# Reading an antibody interface on an LprI-like protein

An arginine stands out from a helical face of the target, meeting a tryptophan and aspartates from the starting antibody. The target is a lysozyme inhibitor LprI-like N-terminal domain-containing protein from Pseudomonadaceae, and the binder is an antibody Fv.

Target sequence: MSVKFSQLLKEAEQEPGSEGKEALKNLKEAKLHWEEFRRTFCLSMSETYGSEWESANESDCRERLTKSFTSDMNHYGY

Starting design: VH: QVQLVQSGAEVKKPGASVKVSCKAFGYTRTDKDIHWVRQAPGQGLEWVGWIDPKNGGTRYAQKFQGRVTMTRDTSISTAYMELSRLRSDDTAVYYCARPQDSSLLALGSWGQGTMVTVSS VL: DIQMTQSPSSVSASVGDRVTIACQASQYLTDFVNWYQQRPGKAPQLLIYADDELQSGVPSRFSGSGSGTDFTLTINSLQPEDFATYYCQQASVDYSTFGGGTKLEIK

Predicted structure:
Amino acid sequence: MSVKFSQLLKEAEQEPGSEGKEALKNLKEAKLHWEEFRRTFCLSMSETYGSEWESANESDCRERLTKSFTSDMNHYGY
Amino acid sequence: QVQLVQSGAEVKKPGASVKVSCKAFGYTRTDKDIHWVRQAPGQGLEWVGWIDPKNGGTRYAQKFQGRVTMTRDTSISTAYMELSRLRSDDTAVYYCARPQDSSLLALGSWGQGTMVTVSS
Amino acid sequence: DIQMTQSPSSVSASVGDRVTIACQASQYLTDFVNWYQQRPGKAPQLLIYADDELQSGVPSRFSGSGSGTDFTLTINSLQPEDFATYYCQQASVDYSTFGGGTKLEIK
């Protein structure tokens, strides 16, 4: 998971009161659902195209989605 | 209310394989992963992996990669865990567990456990 | 890989006491922590999920707290049925790690 995502969690952790706690939990929940999406999507790609296809293998699929998520996180906040 | 019932105790020799079953009753859907967790006598809990009953996808802890195989039979709502090349330190109670509906990974339902004893 | 270190490994207490059990992660957690109770000879049972959410049917004397690397299970006003072993768990889609356990014994 990106350094930026951990930073967002730390910022939410430091917010006073229930708003910071709720933001922290929502961020953790969002990451959890995104990890589940990455898992199921990349499994589907692997089953459809097989491991011989560089762009379709599960490991390559996971790497590309992780890079996309990291890019999005670099724009989150502020 | 999901109930998980596991197969009975097994005694095996080193080098053998064991296959433990976990049958689910009373659940409203078959789409929750089935996790396997083991506990050696007097020791703590150790996560082995999970299987997705819908599509058969799996994830194994690195320690067990290459020795564990998880499968399922959706027609009888049963998941299986097979552990091969058994060693004496594989002696443990093996639990299956299922996440509760309100959480993807919090294990709300547990089987009764299956004791697997590996001895010469 | 994330290590979860529980402390103490055992604690002796009396009915009515308040007990806290700590769980420390080896790095800042981006995953939820769950807590389980295990009576001797029985399967574990979920107590707390999502860091601090009380599982249905669990008495309100149990509570979870913490974030980052430090997490705590608190049991207020111990009852006889609370003498058991407690485990924290860090869980992600791809892996899970349990703490070593804390055995709560009657004094």

Every structure and outcome here comes from computation, not measurement. Binder residues are marked HC (heavy chain) or LC (light chain) and numbered sequentially along each chain; unmarked residues are the target's. Each variant is compared with the working design, the best so far.

## LC S to N at position 92

Q: What does asparagine do at this CDR-L3 position?

A: The calculation has no real preference. LC S92 only grazes E35, and asparagine merely brushes K31 and E35, while LC T30 loses its hydrogen bond to K31. Serine stays.

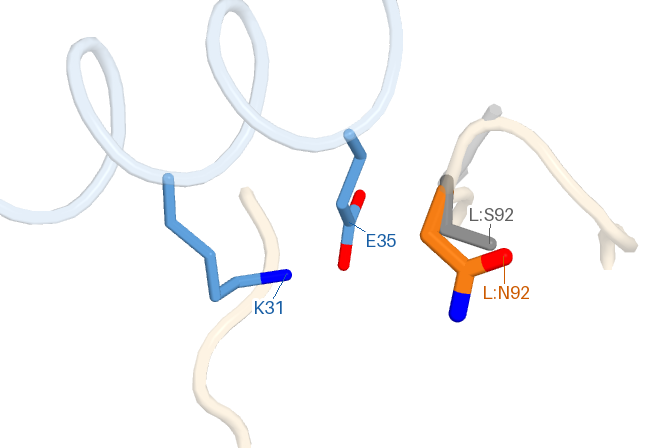
LC S to N at position 92, with the old side chain gray, the new one orange, and target K31 and E35 blue. Only one of the repeated predictions is pictured each time, with dashes for its possible hydrogen bonds; only those that persist from model to model count as bonds in the text.

## HC D to W at position 33

Q: How does tryptophan fare in place of this CDR-H1 acid?

A: It comes out about level. The salt bridge to R39 gives way to packing against E36, possibly an even trade. Aspartate stays.

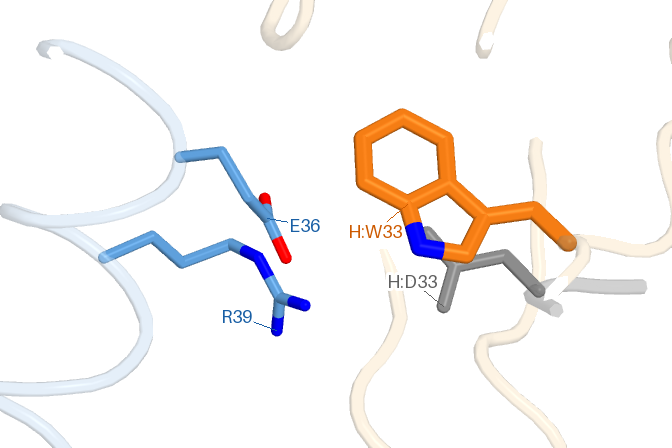
HC D to W at position 33, beside target E36 and R39.

## LC D to E at position 31

Q: What follows from lengthening this CDR-L1 acid?

A: The calculation favors it, and LC E31 joins the working design. Either acid forms a salt bridge with K31 and a backbone hydrogen bond to K28, and sits near the like-charged E35. The gain may arise elsewhere: LC V93 adds a backbone hydrogen bond to E35, although LC Y28 loses one to the backbone of L9.

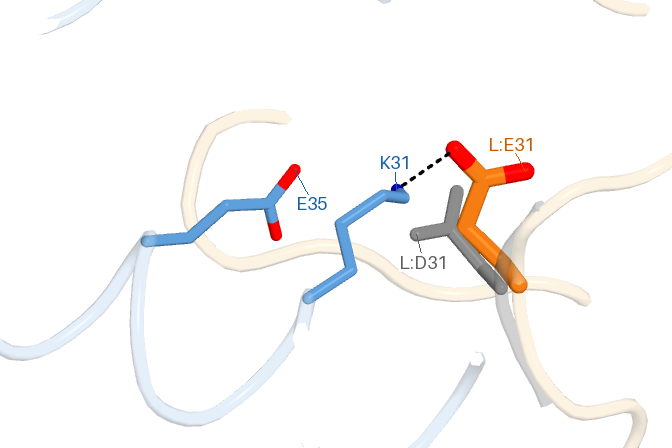
LC D to E at position 31, beside target K31 and E35.

## LC V to A at position 93

Q: What if this CDR-L3 side chain shrinks?

A: The edit is disfavored by the calculation. Alanine still rests against E35, but the packing on R39 and the backbone hydrogen bond to E35 disappear. Valine stays, its branched side chain probably helping to seat the loop.

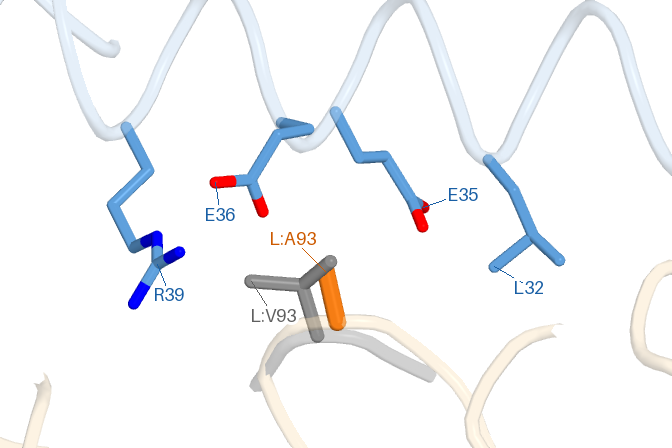
LC V to A at position 93, among target L32, E35, E36 and R39.

## LC F to Y at position 32 and D to Y at position 94

Q: How do tyrosines fare in CDR-L1 and CDR-L3 together?

A: The calculation strongly disfavors the pair, so neither is kept. LC Y32 adds hydrogen bonds to E29 and the backbone of K25. LC Y94 replaces salt bridges to R38 and R62 with a hydrogen bond to R38, and LC V93 loses its backbone bond to E35. Lost charge pairing is a plausible cause, though neither edit is tested alone.

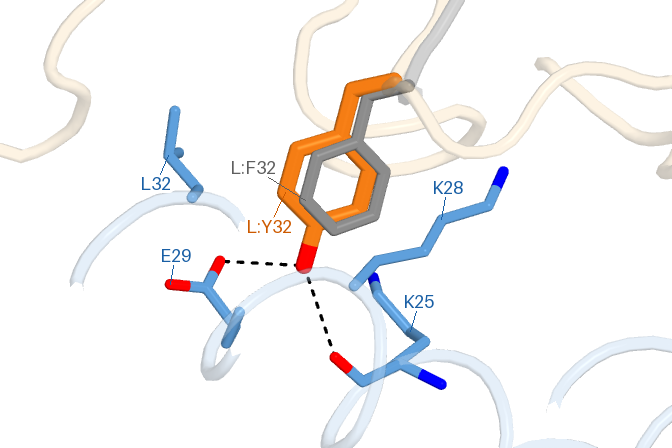
LC F to Y at position 32, among target K25, K28, E29 and L32.

## HC N to Y at position 55 and L to V at position 105

Q: What about a larger residue in CDR-H2 and a smaller one in CDR-H3?

A: This variant is favored by the calculation, and both edits carry forward. HC N55 lies against L43, whereas tyrosine also reaches S44 and E47. HC V105 keeps leucine's contact with L32, which LC F32 now shares. The ring's wider coverage may help, but the credit cannot be divided.

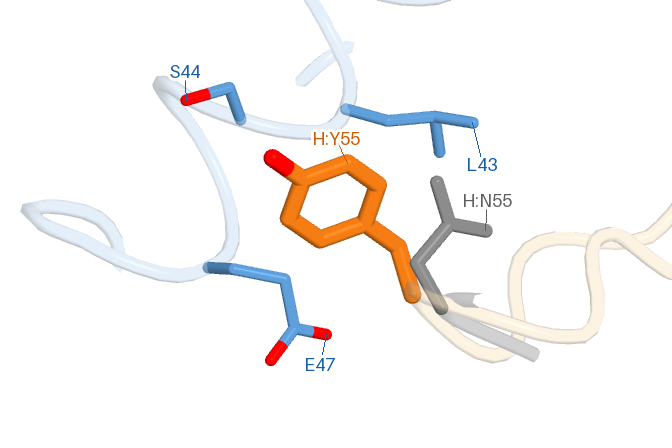
HC N to Y at position 55, beside target L43, S44 and E47.

## HC L to N at position 104 and LC T to E at position 30

Q: What happens with an amide in CDR-H3 and another acid in CDR-L1?

A: The combination is heavily disfavored and is dropped. The binder shifts on the target. HC L104 covers L32, H33 and E36, while asparagine lies against R39. LC E30 leaves threonine's site on F5, S6 and L9 for a salt bridge to K4 and a hydrogen bond to T70. These new polar contacts apparently fail to repay the lost packing.

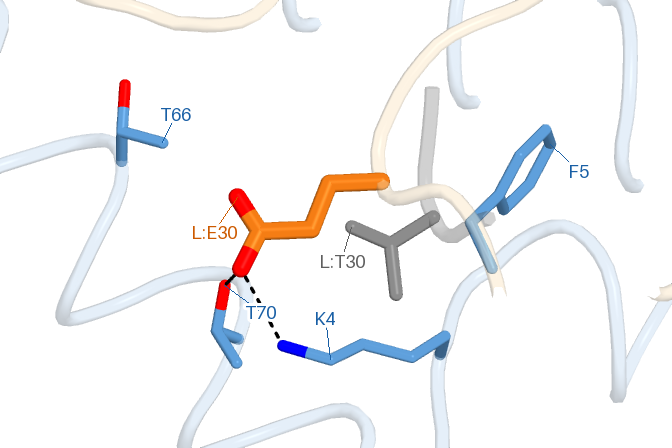
LC T to E at position 30, with the old binder laid onto the new pose, near target K4, F5, T66 and T70.

## LC T to D at position 30

Q: And aspartate alone at this position?

A: The calculation disfavors it by a wide margin. Aspartate gains a salt bridge to K31 but gives up S6 and L9. A carboxylate likely suits this partly nonpolar patch poorly, whereas threonine, which stays, offers both a methyl group and a hydroxyl.

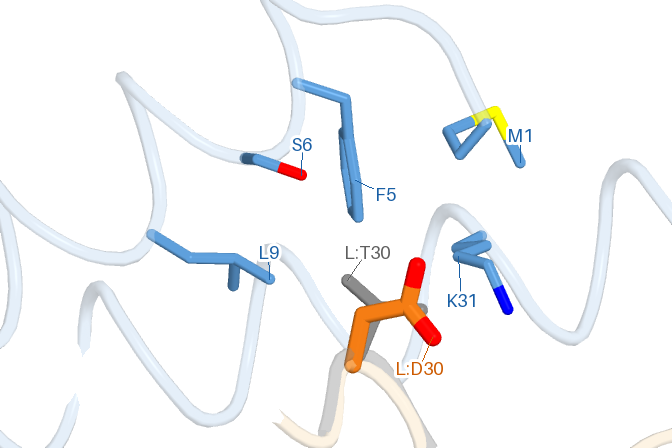
LC T to D at position 30, among target M1, F5, S6, L9 and K31.

## LC S to K at position 92

Q: What does a positive charge do here in CDR-L3?

A: Lysine is disfavored, so serine remains. It only skims E35, forming no salt bridge, and the distant HC Y55 loses contact with L43 and S44. The local contacts do not explain the result.

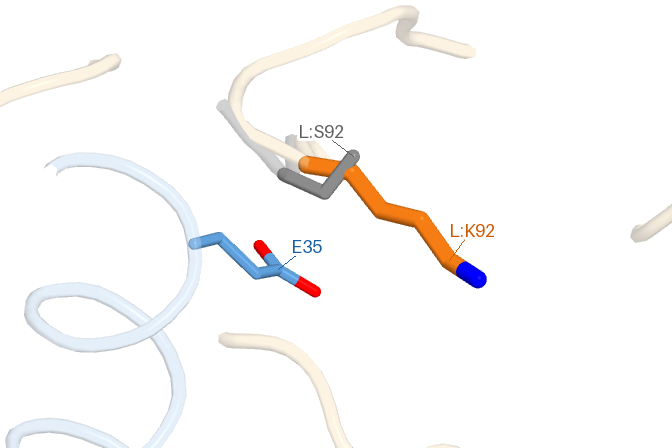
LC S to K at position 92, beside target E35.

## HC L to S at position 104 and LC L to W at position 29

Q: Suppose a CDR-H3 leucine shrinks while a CDR-L1 leucine grows?

A: The calculation sharply disfavors this variant, and both leucines stay. HC S104 hydrogen-bonds to E36 but no longer covers L32 and H33. LC position 29 makes little contact either way. Lost hydrophobic packing may be responsible, though tryptophan could also strain its own loop.

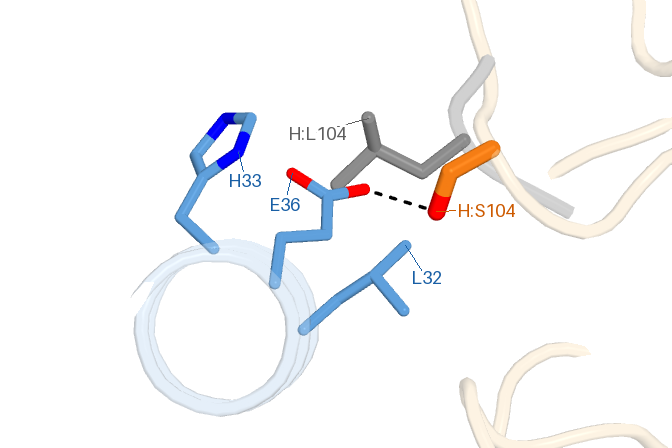
HC L to S at position 104, beside target L32, H33 and E36.

## LC D to E at position 52

Q: How does a longer acid fare in CDR-L2?

A: It is neither favored nor disfavored. Aspartate pairs with K21 and K25, and glutamate only with K21, suggesting that this link to K25 is dispensable. Aspartate stays.

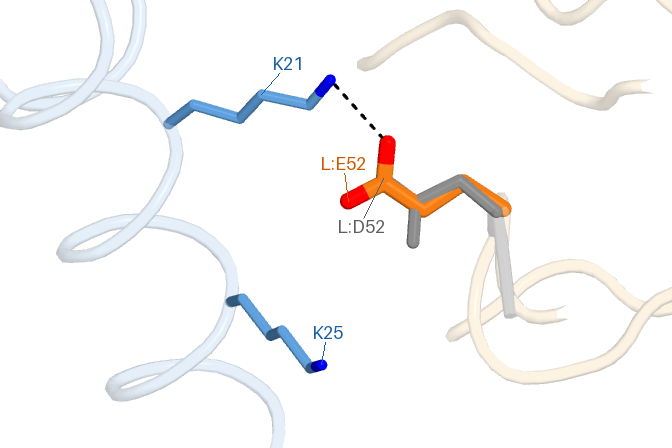
LC D to E at position 52, beside target K21 and K25.

## LC Y to F at position 28

Q: What comes of removing this CDR-L1 hydroxyl?

A: The calculation disfavors phenylalanine. The ring still lies on L9 and K10, but the hydrogen bond to E13 is gone, which probably explains the cost. Tyrosine is retained.

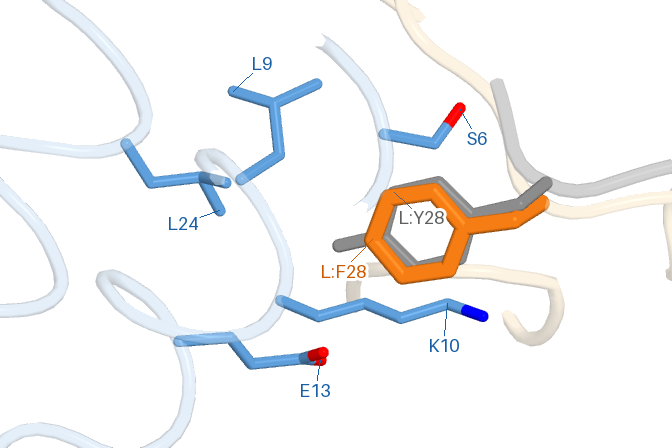
LC Y to F at position 28, near target L9, K10 and E13.

## HC D to L at position 52

Q: What if this CDR-H2 acid becomes hydrophobic?

A: Leucine is favored by the calculation and enters the working design. The salt bridge to R39 goes, and leucine only brushes R39, T40 and L43. HC Y55 trades E47 for T40, and LC V93 gains L32. The contacts give no clear explanation; perhaps, with HC D33 already pairing with R39, another acid is not worth stripping of water.

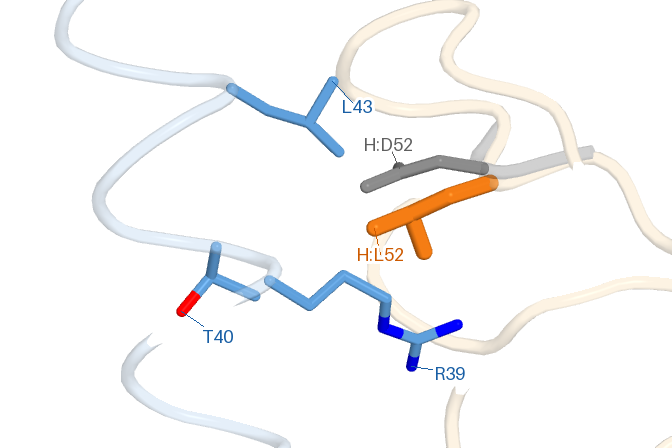
HC D to L at position 52, beside target R39, T40 and L43.

## LC D to Q at position 52

Q: What does a neutral amide do at this CDR-L2 position?

A: The calculation is essentially indifferent. Glutamine loses the salt bridges to K21 and K25 and finds no lasting partner, so those bridges seem to add little. The working design is unchanged.

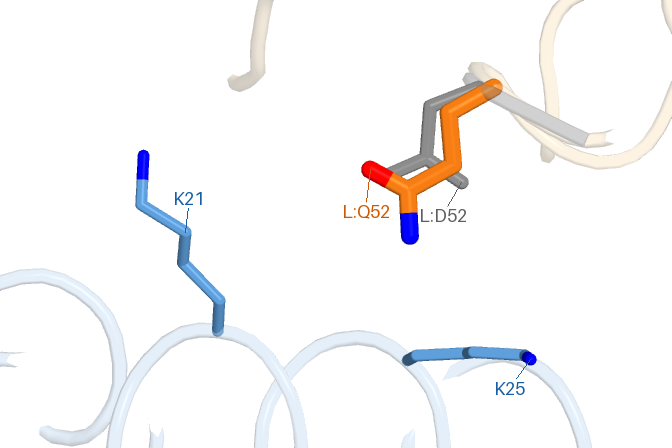
LC D to Q at position 52, beside target K21 and K25.

## HC K to N at position 54

Q: What about removing a positive charge from CDR-H2?

A: Neither version is clearly favored. Lysine scarcely reaches E47 and asparagine makes no stable contact, as fits a peripheral position. Lysine stays.

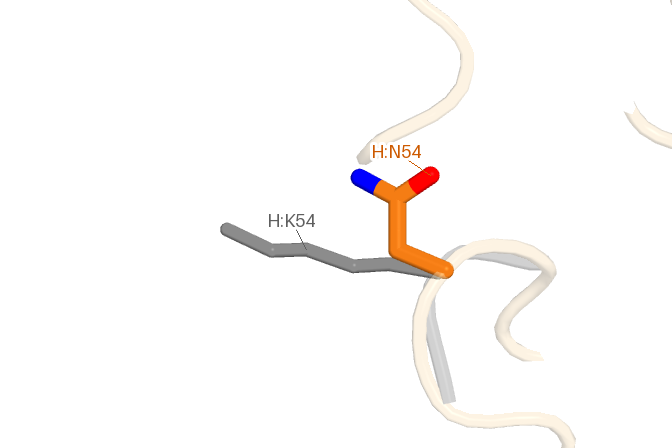
HC K to N at position 54, with no target residue close enough to draw.

## HC W to Y at position 50 and LC T to W at position 30

Q: How does a smaller ring in CDR-H2 combine with a new ring in CDR-L1?

A: The pair is strongly disfavored by the calculation and is set aside. HC Y50 still leans on R39. LC W30 touches the same residues as threonine but lacks the hydrogen bond to K31. That loss, crowding, or thinner cover for R39 could each contribute.

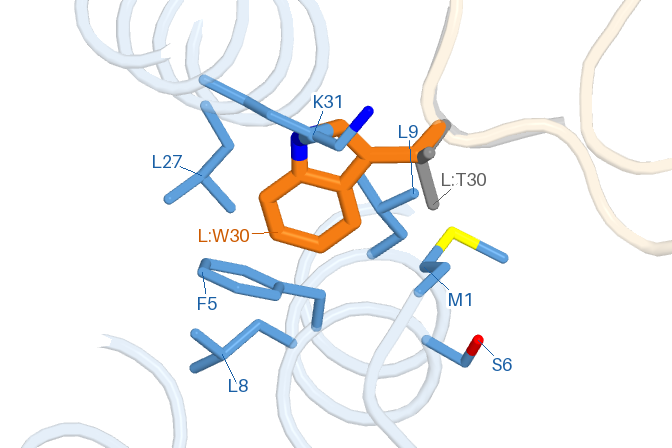
LC T to W at position 30, among target M1, F5, S6, L9 and K31.

## LC E to N at position 31 and F to P at position 32

Q: What happens when these CDR-L1 neighbors change together?

A: The calculation finds little difference, and the working design stands. LC N31 keeps the backbone bond to K28 and holds K31 by a hydrogen bond instead of a salt bridge. LC P32 retains only L32, losing K25, K28 and E29. Relief of the repulsion from E35 may offset these losses.

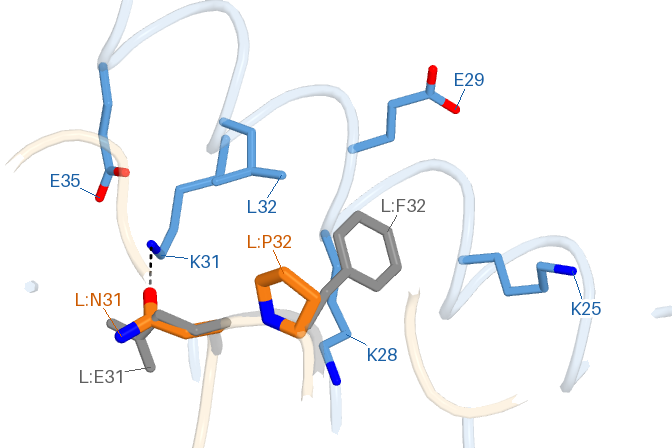
LC E to N at position 31 and F to P at position 32, among target K25, K28, E29, K31, L32 and E35.

## The resulting design

The best design overall is strongly favored over the start by the calculation. It carries LC D to E at position 31, and HC D to L at position 52, N to Y at position 55 and L to V at position 105.

Final design: VH: QVQLVQSGAEVKKPGASVKVSCKAFGYTRTDKDIHWVRQAPGQGLEWVGWILPKYGGTRYAQKFQGRVTMTRDTSISTAYMELSRLRSDDTAVYYCARPQDSSLVALGSWGQGTMVTVSS VL: DIQMTQSPSSVSASVGDRVTIACQASQYLTEFVNWYQQRPGKAPQLLIYADDELQSGVPSRFSGSGSGTDFTLTINSLQPEDFATYYCQQASVDYSTFGGGTKLEIK

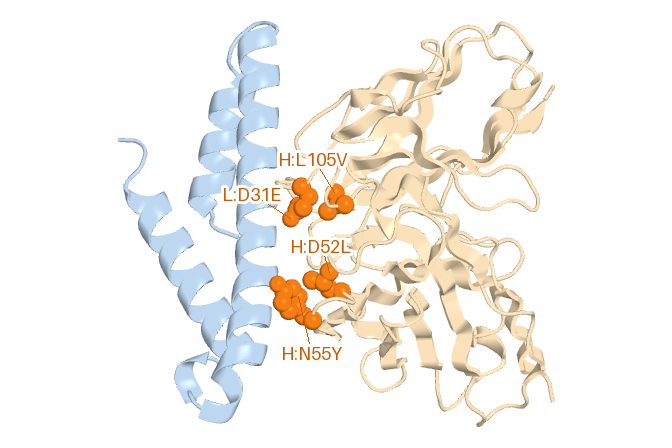
The final complex, with the target pale blue, the binder pale orange, and side chains that differ from the start as orange spheres.

## What this target wants

The predictions favor a small, uncharged hydrogen-bonding residue, LC T30, against F5, L9 and K31. They also prefer tyrosine at LC position 28, reaching E13, and valine over alanine at LC position 93. Paired edits suggest, less certainly, a hydrophobic HC L104 over L32 and H33, an acidic LC D94 facing R38 and R62, and an aromatic HC Y55 along L43. Around R39, the favored arrangement retains HC W50 and HC D33, with leucine replacing the acid at HC position 52.

Salt bridges alone are a poor guide to predicted affinity: those at HC position 33 and LC position 52 can each be given up with little change. The predictions argue against acids, and possibly bulk, at LC position 30, lysine at LC position 92, and probably small polar residues at HC position 104.